Designing a minibinder against ribonuclease VapC from Blastochloris

Target sequence: MFVLDTNVVSELMRPAPEPRVFEWVDAISRNDLFIAVFTQCEILLGIAKMPHGARRDVLAARAGIMFSDRFHGRILAFDSLAAVHYVDIFTSRGKLGRPIALFDAGIAAIARANGMAMVTRNVKDFHGVGLDIIDPWSA

Starting binder sequence: MSEEEVEELRELLDRLFEAIDRLEEIIDDDEEDAREAADLAREKAESIRERLDAGELSGERIRDFARELRALIKLFRDFIEEREQ

Structure prediction before any mutation:
């Protein structure tokens, strides 16, 4: 089971995604692909910041289908167990002088609380957080 | 994957291309936003067609794309309708 980081989801939303990323994701059963609620927040926020217009409406329609259909029932919440993992990840990285961004820590905490691997382009951003990390651009 | 699902996706692709072409016919050269929307949708549709023709889509992916194309067709019909009023 895999949690897709925001950069993977964003790549898949491009009209013509990088073939090796698309093929890696397409080879995995959709029942084994998840996203964290923070990825949903980041995608929706990115669209909300766009100027009003037809281009924004196209991206909003595509995101809506992705969240309601492709990831239906597989958008992971941030719950009390994830909160415990979040504190551990955030403070451990802070003690090492390698602070982790707020949303990245939240996504990693959700993945760790659910015992899932993380799929991301930015492997080094998640080094030492206690997750199996997969880079589909290099896989 | 069933031949029926493949043919449905091809029909949806044709319908989306037709809606995009229609919108491009009625917008002025200075409607950059609408032209960019058309470009995004066309590039997506072309990518889907290429993968479909190559036999590279699973049945699950065909059904997912069919839903996406239906949403885009409806959206482009709304764009056209707004401009014809």

Every structure and binding outcome described here comes from prediction, and none has been measured.

1. The substitution E43Y falls in the binder's second helix, where the glutamate rests against P15 in a target loop. With tyrosine there, the binder is predicted to bind less readily. The variant has no reliable bound arrangement, so its contacts cannot tell us why, though a bulky ring may be hard to fit beside this loop. The starting design remains the parent sequence.

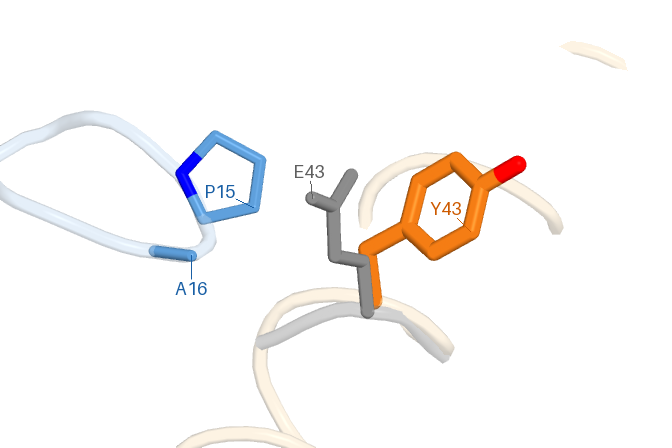
E43Y near target P15 and A16, with the old side chain in gray, the new one in orange and target residues in blue. Only one of the repeated predictions is pictured each time, with dashes for its possible hydrogen bonds; the text follows the consensus of the predictions, so the two can differ.

2. Further along the second helix, R51Y replaces an arginine that lies against target F22. Should it be adopted, the target is expected to be held far more tightly. Y51 touches the same phenylalanine, so the gain probably reflects a better match: an aromatic ring offers F22 a broad surface without bringing a charge to a nonpolar patch. R51Y enters the parent sequence.

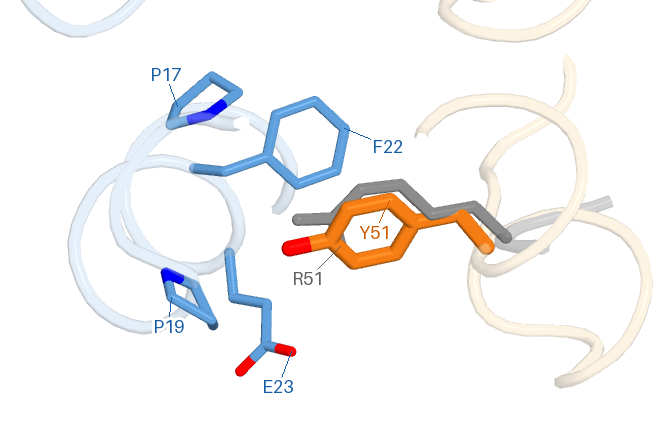
R51Y with target P17, P19, F22 and E23.

3. Consider D64W, in the binder's third helix. The aspartate forms a salt bridge with target R30 but also sits near the like charge of target D69. The substitution hurts predicted binding. W64 lies against target I65, D69 and R70, while the salt bridge is gone and binder R61 no longer packs against target D26. The large indole may fit too awkwardly to repay those losses. The parent sequence stands.

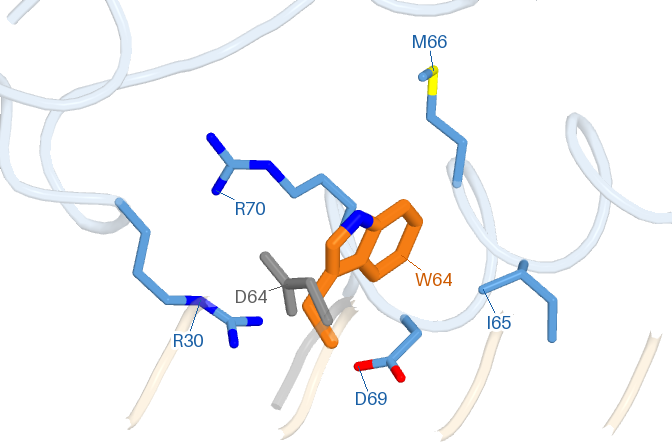
D64W with target R30, I65, M66, D69 and R70.

4. L40A+F65Y alters both contacting helices. Binder L40 leans on target P15 and R55, and binder F65 meets target F22. This variant is predicted to bind far less readily. A40 only grazes P15, while Y65 still meets F22. Binder E43 picks up target A16, but binder D33 loses its packing against target A54. The short side chain at 40 may leave a gap, or the hydroxyl at 65 may suit its surroundings poorly; the pair cannot tell us which. Neither is kept.

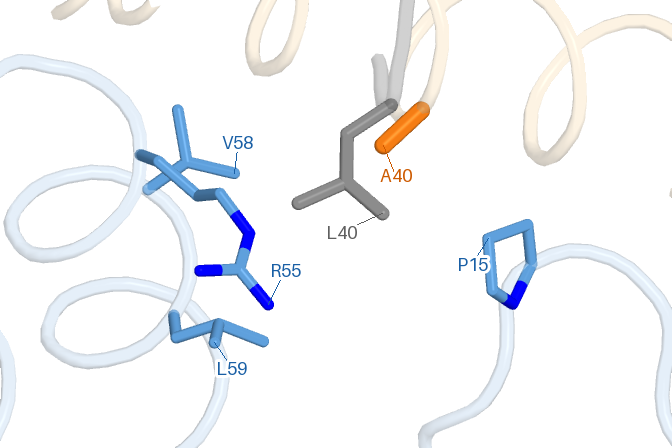
L40A with target P15, R55, V58 and L59.

5. In the third helix, E60D+D64F changes two acids that face target R30: E60 packs against it, and D64 bridges to it while lying near target D69. With this pair, the target is expected to be held more tightly. D60 stays against R30, and F64 settles on target I65, M66 and R70. Phenylalanine plausibly fits this partly nonpolar surface better than the larger tryptophan, which did not reach M66, although E60D may share the credit. Both join the parent sequence.

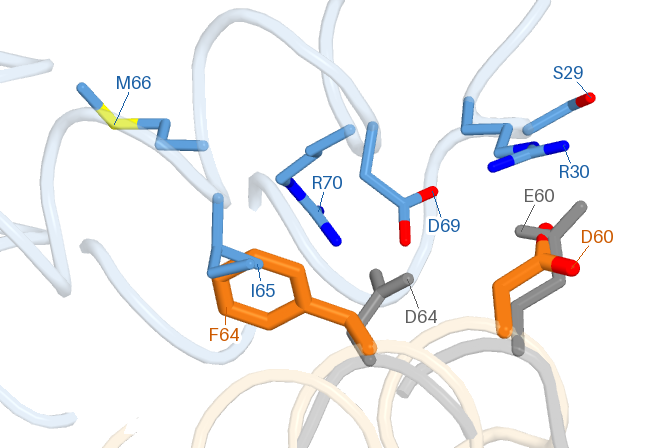
E60D+D64F with target S29, R30, I65, M66, D69 and R70.

6. Take R67H, where the binder's third-helix arginine packs against target D69 and forms a salt bridge with it. Predicted binding is essentially unchanged. H67 hydrogen-bonds to D69 and touches target I65, and binder L72 gains contact with target R62. These contacts seem to make up for the lost ion pair. The parent sequence keeps R67.

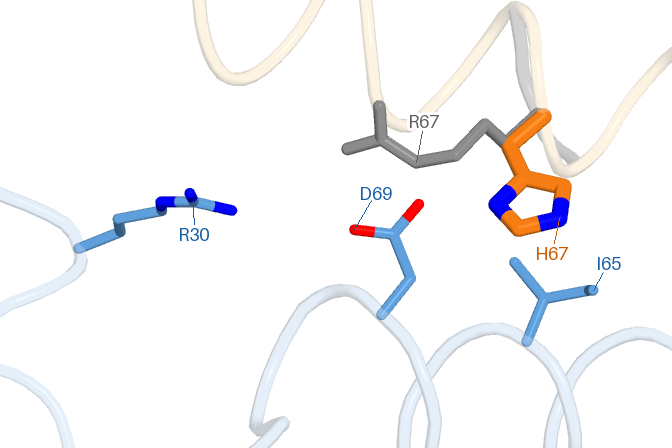
R67H with target R30, I65 and D69.

7. R61S+D78R acts near opposite ends of the third helix. Binder R61 touches target F22 and forms a salt bridge with target D26, but lies close to the positive target R70. Binder D78 has no consistent partner. The variant is predicted to bind more readily. S61 hydrogen-bonds to D26, and R78 forms a salt bridge with target D57. Binder D60 gains a hydrogen bond to the backbone of target R30 and binder L72 meets target R62, while binder S47 loses its bond to the backbone of target P15. Relief of repulsion at 61, charge pairing at 78, or both could explain the gain. Both are carried forward.

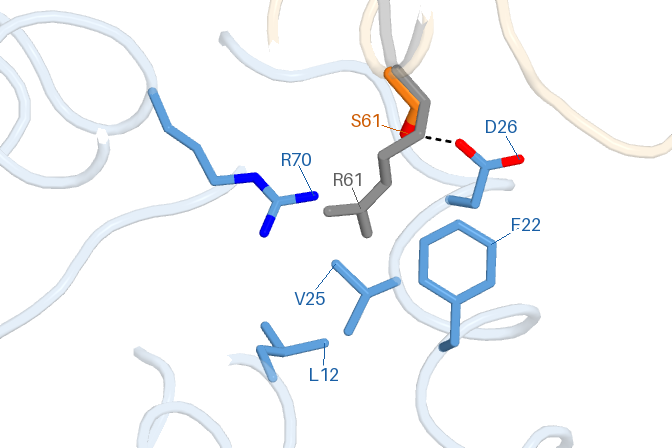
R61S with target L12, F22, V25, D26 and R70.

8. In the second helix, K44L replaces a lysine that lies against target P15 and R62, bringing two positive charges close together. The target is expected to be held about as tightly as before. L44 touches the same residues without the repulsion, while binder F64 loses contact with target M66. Perhaps the lysine's hydrocarbon stem already supplies the useful packing and its charge costs little. K44 stays.

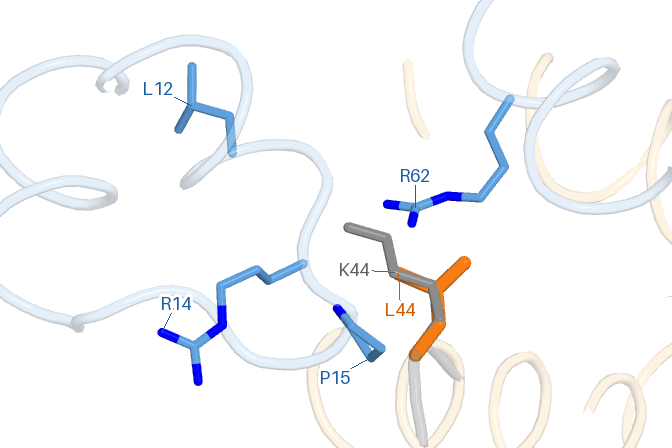
K44L with target L12, R14, P15 and R62.

9. Now consider D33W+S58R. In the second helix, binder D33 sits against target G53 and A54 and hydrogen-bonds to the A54 backbone. Binder S58, in the following loop, hydrogen-bonds to target D26 through both backbone and side chain. The pair badly hurts predicted binding. No dependable placement of the binder emerges, so there are no new contacts to interpret. Both substitutions put a large side chain where a small one makes close polar contacts, and either could be disruptive. Neither is kept.

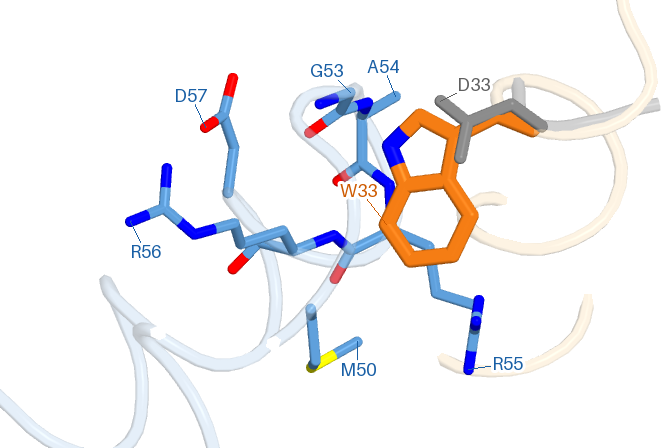
D33W, with the variant overlaid on the parent's pose, beside target M50, G53, A54, R55, R56 and D57.

10. In S47N+F79L, the second-helix serine touches target A16, and the third-helix phenylalanine covers target A54, D57 and V58. The variant is predicted to bind about as readily as its parent. N47 still touches A16, whereas L79 reaches only A54. Meanwhile binder L72 meets V58 and binder Y51 hydrogen-bonds to target E23, which may offset the smaller footprint at 79. The parent sequence is unchanged.

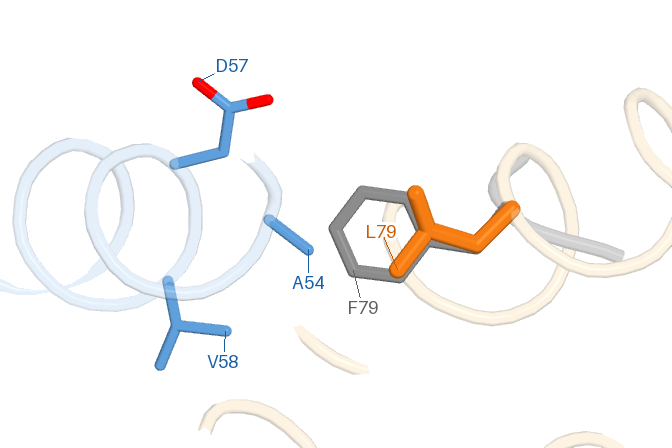
F79L with target A54, D57 and V58.

11. K44L+R83Y combines replacement of the lysine beside target P15 and R62 with a change near the binder's C terminus, where R83 makes no lasting contact. Should both be adopted, the expected grip on the target stays much the same. L44 keeps the lysine's partners, and Y83 finds none. Binder E43 gains target A16, while binder F64, L72 and R78 lose their links to target M66, R62 and D57, respectively. Those links may therefore be modest contributors. The pair is set aside.

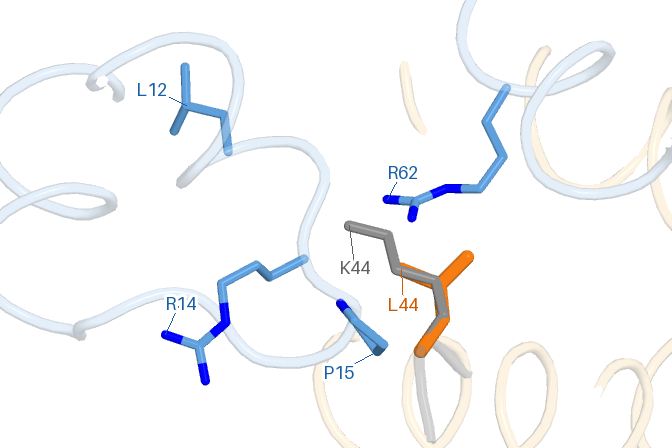
K44L with target L12, R14, P15 and R62.

12. Look at F64E+F76A, both in the third helix. Binder F64 rests on target I65, M66 and R70, and binder F76 on target V58. The pair greatly weakens predicted binding. Neither new side chain keeps a stable contact, and the binder takes a different pose. Removing both rings probably strips away nonpolar packing that positions the helix, and glutamate could also be repelled by target D69. The blame cannot be divided between the substitutions, and both phenylalanines stay.

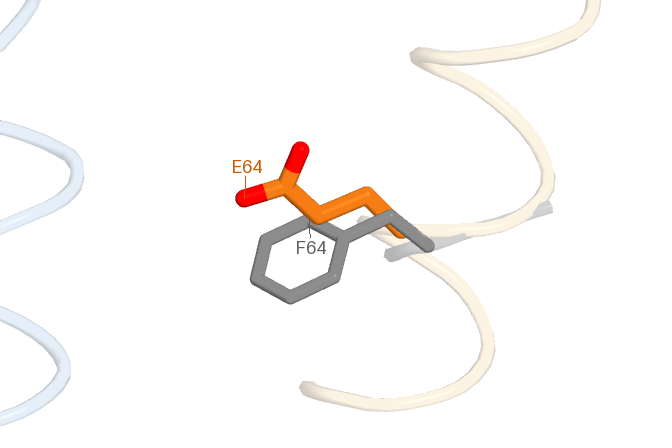
F64E, with the parent binder overlaid on the variant's pose and no target residue drawn.

13. E56A lies in the loop between the binder's second and third helices, where the glutamate is near the like charge of target E23. The binder is predicted to bind much as before. A56 only brushes target D26. Removing the repulsion brings no clear benefit, perhaps because water screens the charges on this loop. E56 is retained.

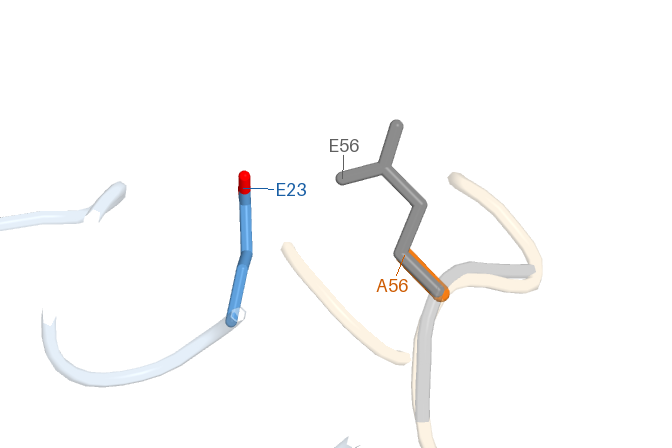
E56A with target E23.

14. D39A+K44L changes two second-helix residues: D39 has no regular partner, and K44 touches target P15 and R62. The target is expected to be held about equally tightly. A39 makes no lasting contact, and L44 keeps both partners. Binder F64, L72 and R78 again lose target M66, R62 and D57, respectively. Position 39 seems to contribute little, and leucine at 44 again offers no clear advantage. The parent sequence stands.

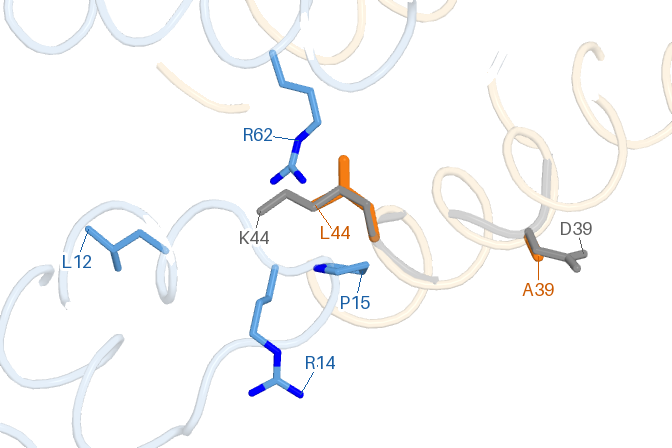
D39A+K44L with target L12, R14, P15 and R62.

15. Next is L40D, at a second-helix leucine that in the current parent sequence touches target P15. It leaves predicted binding about the same. D40 keeps that contact and forms a salt bridge with target R55. Binder D33 also reaches R55, binder E43 meets target A16, and binder Y51 hydrogen-bonds to target E23. Charge pairing may compensate for the lost nonpolar surface, so this position apparently need not be hydrophobic. L40 stays.

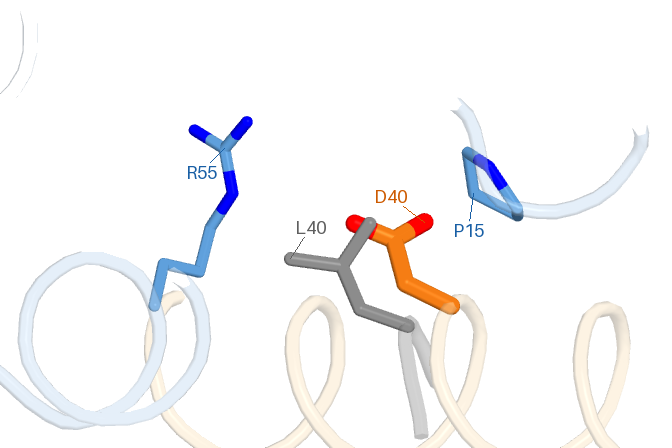
L40D with target P15 and R55.

16. S47N, on its own, replaces the second-helix serine that touches target A16. The variant is predicted to bind about as readily as the parent. N47 keeps the contact, and binder Y51 gains a hydrogen bond to target E23. Either small polar residue seems to fit here, and the extra bond brings no evident gain. S47 is retained.

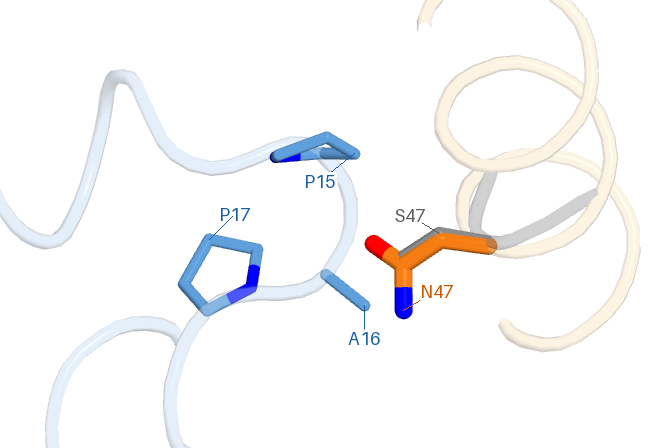
S47N with target P15, A16 and P17.

The best design overall is variant 7, which carries R51Y+E60D+R61S+D64F+D78R. It has a confidently modelled interface and is predicted to bind far better than the starting design.

Final binder sequence: MSEEEVEELRELLDRLFEAIDRLEEIIDDDEEDAREAADLAREKAESIREYLDAGELSGDSIRFFARELRALIKLFRRFIEEREQ

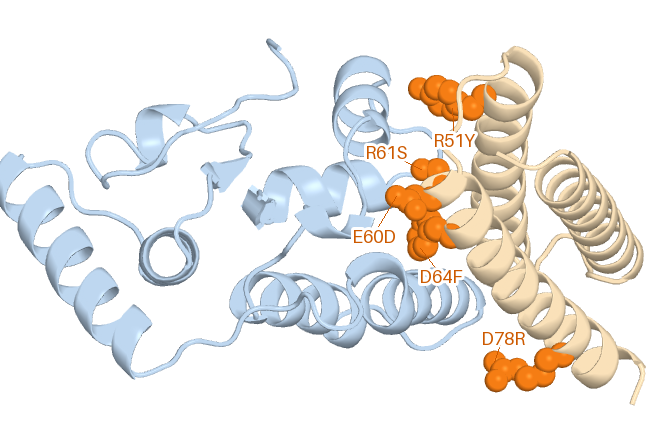
The whole final complex, with the target in pale blue, the binder in pale orange and side chains that differ from the start as orange spheres.

The predictions favor aromatic side chains on this target's nonpolar patches. The clearest case is tyrosine at binder position 51, against target F22, which binder L57 and F65 also touch. Phenylalanine at binder 64 covers target I65 and M66, although its benefit appears only together with E60D. Binder L75, F76 and F79 cover the area around target V58, with leucine apparently tolerated at 79.

Around these patches, the predictions favor well-placed polar groups: binder D33 at the backbone of target A54, binder S58 and S61 at target D26, and binder D60 at target R30. Binder R67, E68 and R78 pair with target D69, R62 and D57, respectively, though histidine also serves at 67 and the bridge from 78 seems dispensable. Binder positions 40, 44, 47 and 56 accept some variation, and removing the like-charge pairing at 44 or 56 gives no clear predicted gain.

The substitutions to avoid, by these predictions, are tyrosine at binder 43 and tryptophan at binder 64. The same holds for L40A+F65Y, D33W+S58R and F64E+F76A, each of which is strongly disfavored as a pair, with the share of each substitution unresolved.